Client: Which surface does this minibinder cover? The target is a putative bacterial nucleotidyltransferase, possibly just one domain of it.

Target sequence: MFGLKPAHIDAINQCFAHYPAIERVVVYGSRAKGNYRPGSDIDLTIVDNGLSFGELMRLENELDDLLLPYKIDLSLKRQISNPDLLAHIERVGQLFYDQEKWLDKASKN

Starting binder: QSKLIEKMLYAIRDLYADVRRIAKKNPKLKGDFEKADKLFFAIVDNPNPTVEQAEKVYRQILKILEKVKKLDQ

Consultant: Two of the binder's helices cover a largely helical patch, where the target's nonpolar Phe53 and Met57 lie near Arg58, Asn61 and the acidic Glu60, Asp64 and Asp65. All structures and effects on binding here are computed, not measured. Each step is compared with the reference, meaning the best design so far.

Client: Do Arg13Met and Arg21His, in the first helix, make a better, worse or equivalent binder?

Consultant: A far worse one, by prediction. Arg13 pairs with target Glu60, rests against Phe53 and Met57, and hydrogen-bonds to the Leu74 backbone, while Arg21 pairs with target Asp64. The variant cannot be placed reliably. Removing two positive charges opposite an acidic surface may be responsible, but their effects aren't separable.

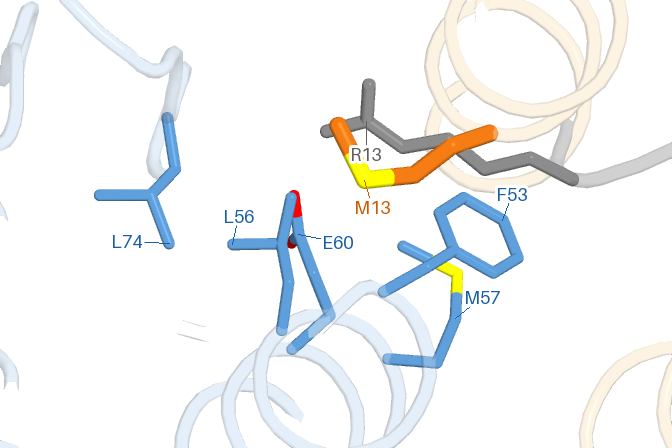
Arg13Met, old side chain gray and new orange, with target residues including Met57 and Glu60 in blue. Here and below, any dashes link polar atoms that lie close in one sampled model; a bond that most other predictions lack is treated as absent in the text.

Client: Should I prioritize Asp45Leu, in the second helix?

Consultant: No, predicted binding falls sharply. Asp45 forms a salt bridge with target Arg58, whereas leucine only grazes Arg58 and Gly54. Binder Lys24 also replaces Arg21 as the partner of target Asp64. The mutation seems to surrender a charge pair for almost no packing.

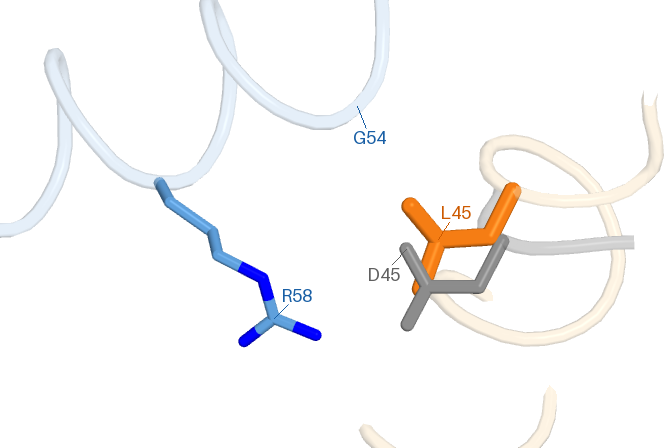
Asp45Leu beside target Gly54 and Arg58.

Client: Would Phe40Tyr count as affinity-maturing?

Consultant: No, modelled affinity stays about flat, so Phe40 remains. Either ring reaches from the second helix to target Met57, suggesting room for the hydroxyl but no use for it. Binder Val44 gains contact with Met57, while Arg13 leaves target Phe53.

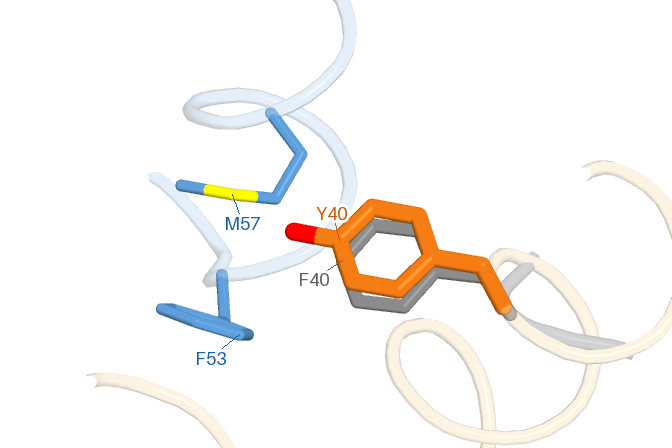
Phe40Tyr with target Phe53 and Met57.

Client: How do you rate Arg20Val with Phe41Trp?

Consultant: Far worse in the predictions. In the reference, Arg20 lies against target Asn61 and pairs with Asp65, and Phe41 sits on target Met57 and Arg58. No dependable complex emerges for the variant. Valine cannot form that salt bridge and tryptophan may be too bulky, so either could contribute.

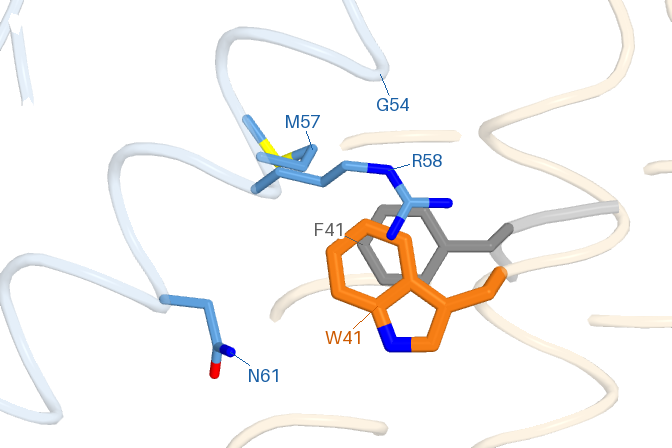
Phe41Trp among target Met57, Arg58 and Asn61.

Client: Does Gln1Pro with Glu6Leu deserve priority?

Consultant: Yes, predicted binding rises, and both mutations enter the reference. Neither position, in the opening loop and first helix respectively, touches the target steadily before or after, and Arg13 loses its packing against target Phe53. The contacts don't explain the gain, and neither mutation can be credited alone.

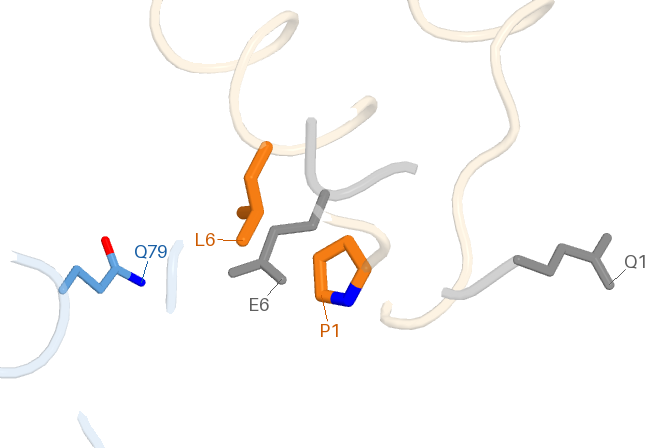
Glu6Leu and Gln1Pro, shown with target Gln79.

Client: Would Tyr16Trp with Arg21Lys mature affinity?

Consultant: No, computed affinity erodes badly. Tyr16, in the first helix, hydrogen-bonds to target Asn61, while tryptophan merely leans on it. Lys21 loses arginine's bridge to target Asp64 and finds no lasting partner. Two polar links vanish together, which may account for the drop.

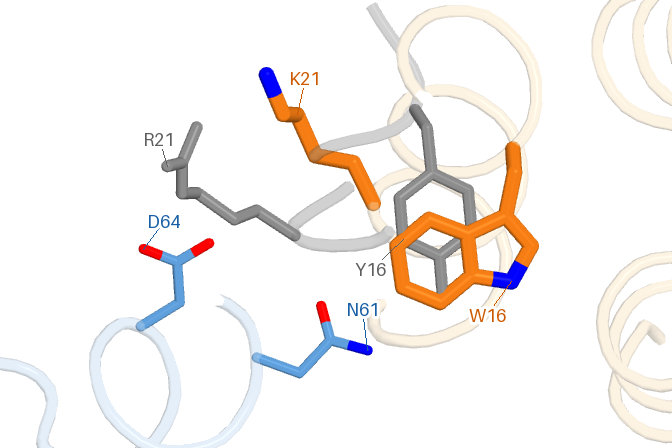
Tyr16Trp and Arg21Lys with target Asn61 and Asp64.

Client: Is Phe41His better, worse or equivalent?

Consultant: Far worse, as modelled. Histidine keeps phenylalanine's contact with target Arg58 but loses Met57. Binder Arg13 picks up target Asn61 and takes over Asp64 from Arg21, evidently without compensating. The smaller, more polar ring probably covers the nonpolar methionine poorly.

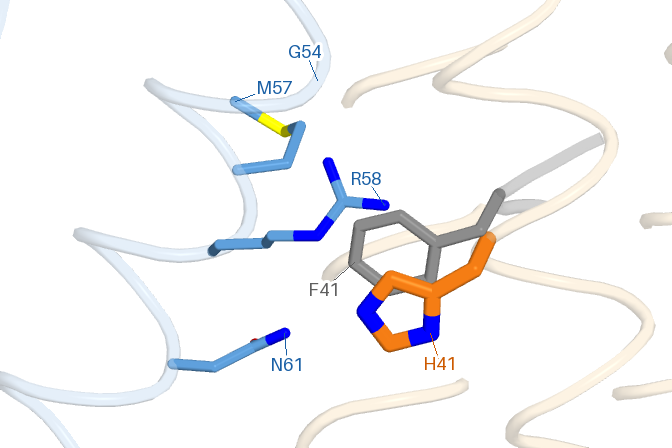
Phe41His near target Met57 and Arg58.

Client: Should Arg20Asn be high on my list?

Consultant: No, expected binding falls steeply. Arginine stretches from the first helix across target Asn61 to Asp65, and with asparagine there is no trustworthy bound arrangement. As this mutation comes alone, it suggests that the position needs arginine's reach, its charge, or both.

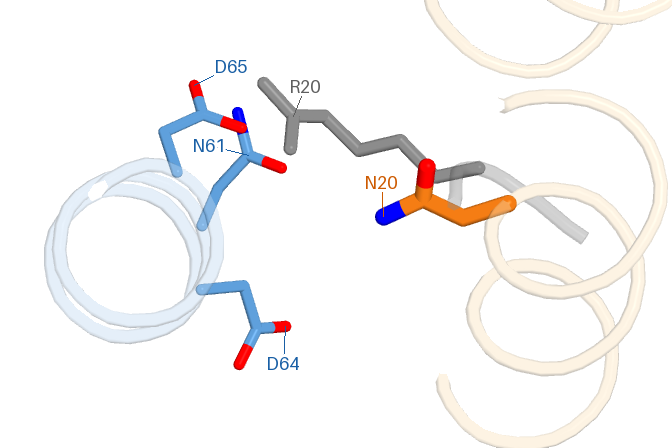
Arg20Asn with target Asn61, Asp64 and Asp65.

Client: Is Arg13Lys an affinity-maturing mutation?

Consultant: No, predicted affinity is about level, and Arg13 stays. Lysine preserves the packing on target Met57 and the bridge to Glu60, and adds Phe53, while binder Arg21 settles against target Asp64. A long hydrocarbon stem with a positive tip appears to serve in either form.

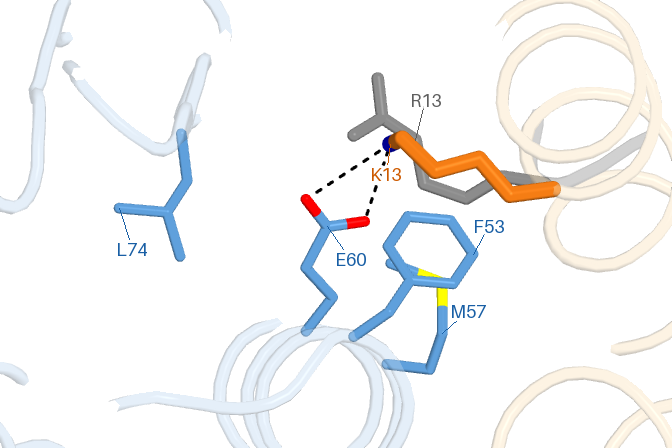
Arg13Lys beside target Phe53, Met57 and Glu60.

Client: How does Tyr16Thr with Phe40Ile compare?

Consultant: It is predicted to bind far worse. The reference rings supply a hydrogen bond to target Asn61 and packing on Met57, and the variant's placement is too uncertain to read. Both replacements are shorter and branch near the backbone, which could cost reach and helix stability.

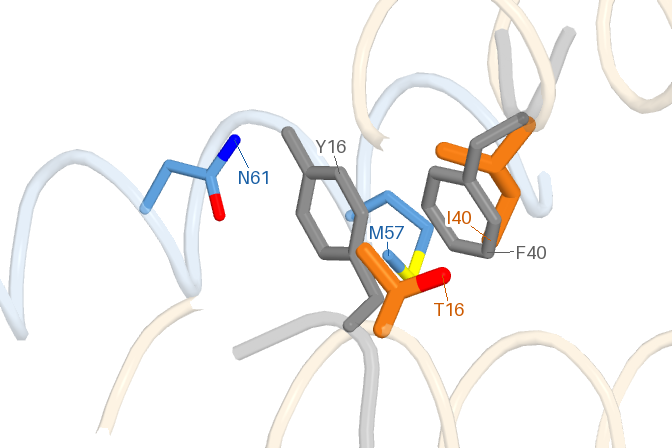
Phe40Ile and Tyr16Thr with target Met57 and Asn61.

Client: Would you prioritize Tyr16Lys with Phe33Asp?

Consultant: No, computed binding falls. Lysine still hydrogen-bonds to target Asn61, and position 33, in the second helix, has no stable target contact either way. Binder Arg20 and Lys24 replace Arg21 at target Asp64, Lys24 releases Asp65, and Leu6 meets target Phe53. Swapping a nonpolar ring for a charge might unsettle the binder's fold, though neither mutation is isolated.

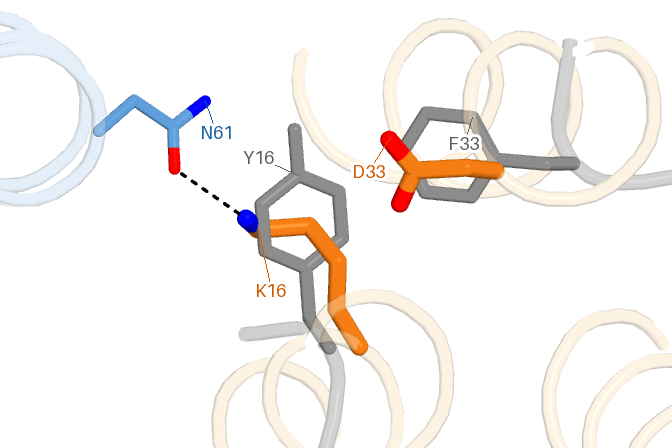
Tyr16Lys and Phe33Asp, shown with target Asn61.

Client: Does Ala17Ser mature affinity?

Consultant: No, it erodes modelled affinity. This first-helix alanine just brushes target Asp64, and serine just brushes Met57 and Glu60. Binder Tyr10, Arg13 and Tyr16 actually gain interactions, so the contacts leave the loss unexplained. Serine's weaker preference for helices is one possibility.

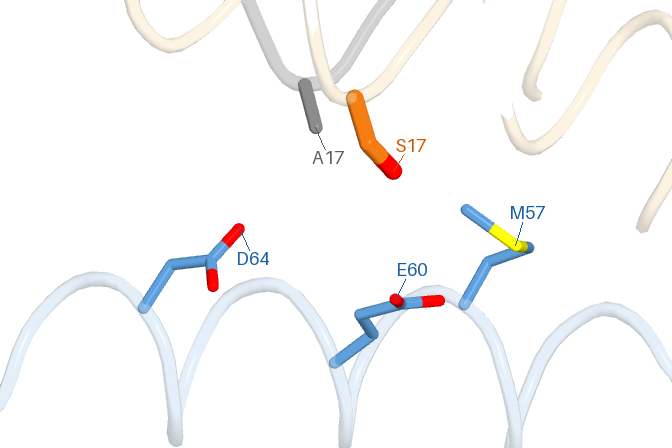
Ala17Ser among target Met57, Glu60 and Asp64.

Client: What is your evaluation of Arg21Glu?

Consultant: Roughly equivalent by prediction, so the reference keeps Arg21. The bridge to target Asp64 disappears, and glutamate sits near the similarly charged Asp65. However, binder Arg13 now bridges to Asp64 and lies against Glu60, and Leu6 reaches target Phe53. Those adjustments may offset the charge reversal, and Arg21's own bridge looks dispensable.

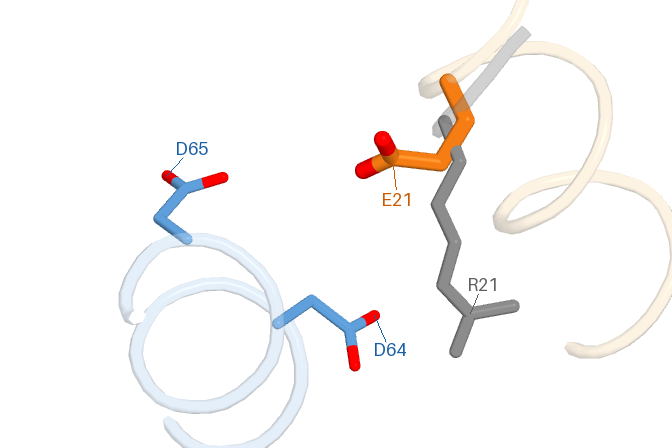
Arg21Glu with target Asp64 and Asp65.

Client: Should I favor Lys24Tyr with Val44Lys?

Consultant: No, predicted binding drops heavily. Lys24 pairs with target Asp65, and Val44 nestles against target Phe53, Gly54 and Met57. The variant has no convincing docked position. Plausibly, it suffers from losing a salt bridge, from forcing a long charged chain into a nonpolar spot, or from both.

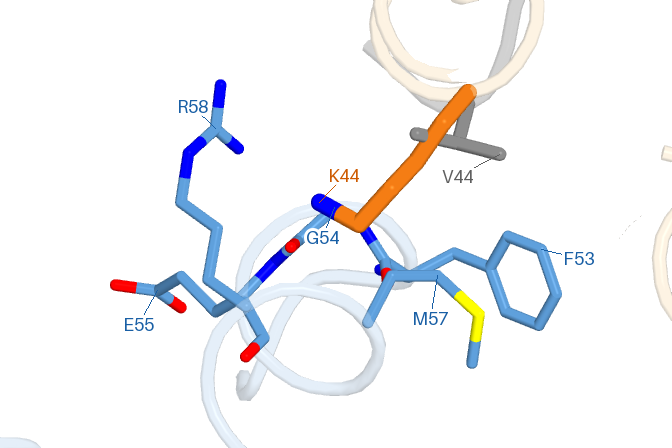
Val44Lys, overlaid on the reference's pose, with target Phe53, Gly54 and Met57.

Client: Would Leu9Arg with Arg13Glu be affinity-maturing?

Consultant: No, expected affinity erodes severely. In the first helix, Leu9 covers target Phe53, and Arg13 spans target Met57 and Glu60. The new contacts cannot be assigned with confidence, but Arg9 would bring charge to a nonpolar contact, and Glu13 could repel Glu60.

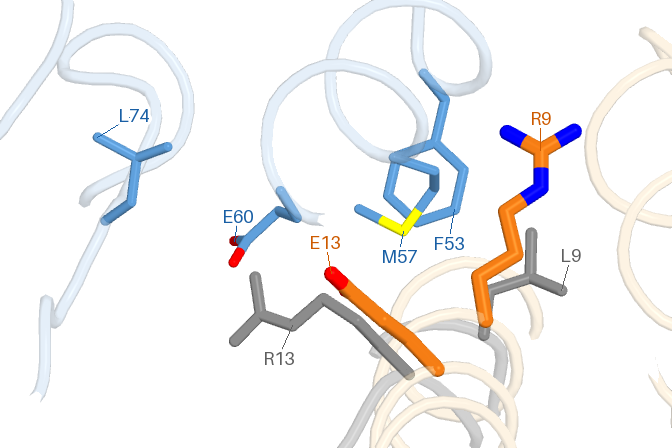
Arg13Glu and Leu9Arg, overlaid on the reference's pose, with target Phe53, Met57 and Glu60.

Client: Is Tyr16Gly a better binder, a worse one, or the same?

Consultant: Far worse, the predictions say. Glycine loses the hydrogen bond to target Asn61 and offers no steady replacement. Binder Arg20 also slips off Asn61, though it gains Asp64, and Arg21 and Lys24 lose their salt bridges. Both the missing ring and glycine's flexibility could loosen this stretch of helix.

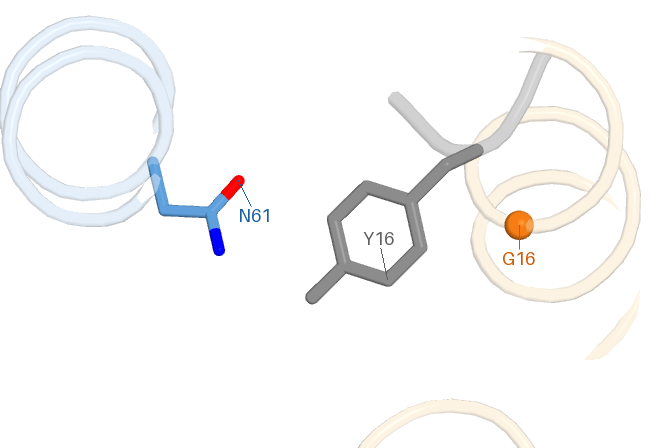
Tyr16Gly opposite target Asn61.

Client: Is Arg20Leu with Phe41Tyr worth prioritizing?

Consultant: No, modelled binding falls a long way, and the bound geometry is uncertain. Leucine cannot reproduce Arg20's bridge to target Asp65, and tyrosine adds a hydroxyl where Phe41 meets target Met57 and Arg58. Given Arg20Asn, losing arginine might suffice, so tyrosine's own effect remains unknown.

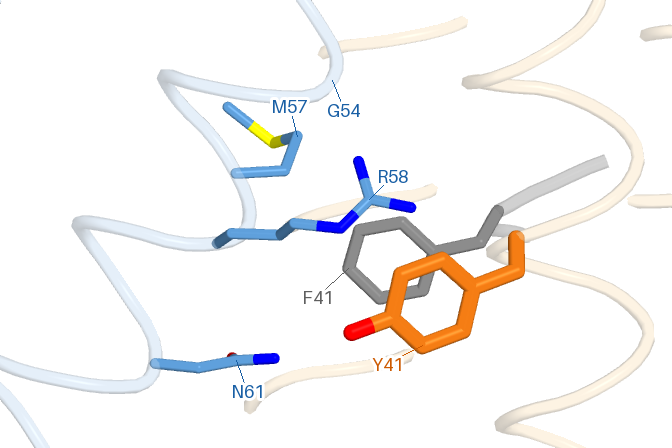
Phe41Tyr, overlaid on the reference's pose, with target Met57, Arg58 and Asn61.

Client: Would you call Val44Ala affinity-maturing?

Consultant: Yes, predicted affinity improves, and Ala44 joins the reference. Valine contacts target Phe53, Gly54 and Met57. Alanine gives up Met57 but keeps Phe53, and its backbone hydrogen-bonds to that of Gly54. Binder Phe40 gains target Phe53, Leu6 gains target Gln79, and Arg20 replaces Arg21 at target Asp64. A smaller side chain probably lets the second helix approach the glycine more closely.

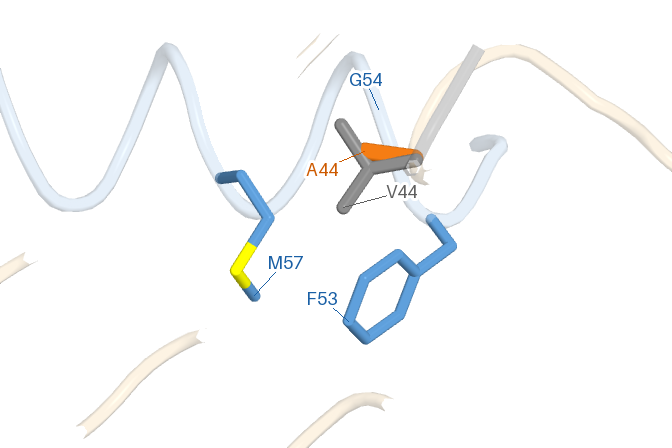
Val44Ala with target Phe53, Gly54 and Met57.

Client: Which design ranks highest overall?

Consultant: The one carrying Gln1Pro, Glu6Leu and Val44Ala. It is predicted to bind far better than the start, with a confidently modelled interface.

Its sequence: PSKLILKMLYAIRDLYADVRRIAKKNPKLKGDFEKADKLFFAIADNPNPTVEQAEKVYRQILKILEKVKKLDQ

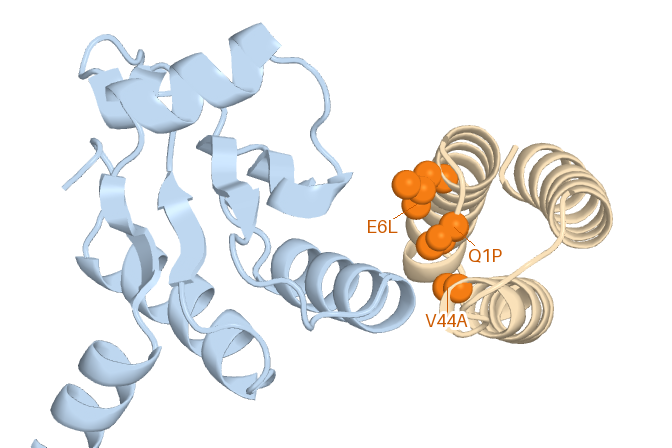
The final complex, target pale blue and binder pale orange, with side chains that differ from the start as orange spheres.

Client: So what does this target want from a binder?

Consultant: The predictions favor nonpolar cover for target Phe53 and Met57, supplied by binder Leu9, Tyr10, Phe40, Phe41 and Ala44. Position 40 accepts tyrosine, 41 prefers phenylalanine to histidine, and 44 does best small, opposite target Gly54.

Around that core, they favor matched polar partners: arginine or lysine at 13 for target Glu60, Tyr16 for target Asn61, Arg20 for target Asp64 and Asp65, and Asp45 for target Arg58. Binder Lys24 also pairs with Asp65, though its separate worth is untested, while position 21 tolerates even a reversed charge. Pro1 and Leu6 are favored as a pair, for unclear reasons.

They argue against shortening and neutralizing Arg20, stripping the side chain from Tyr16, putting serine at 17, or trading Asp45's charge for leucine. Charges at 9 and 44 and an acid at 13 also look risky, although that evidence comes only from paired mutations.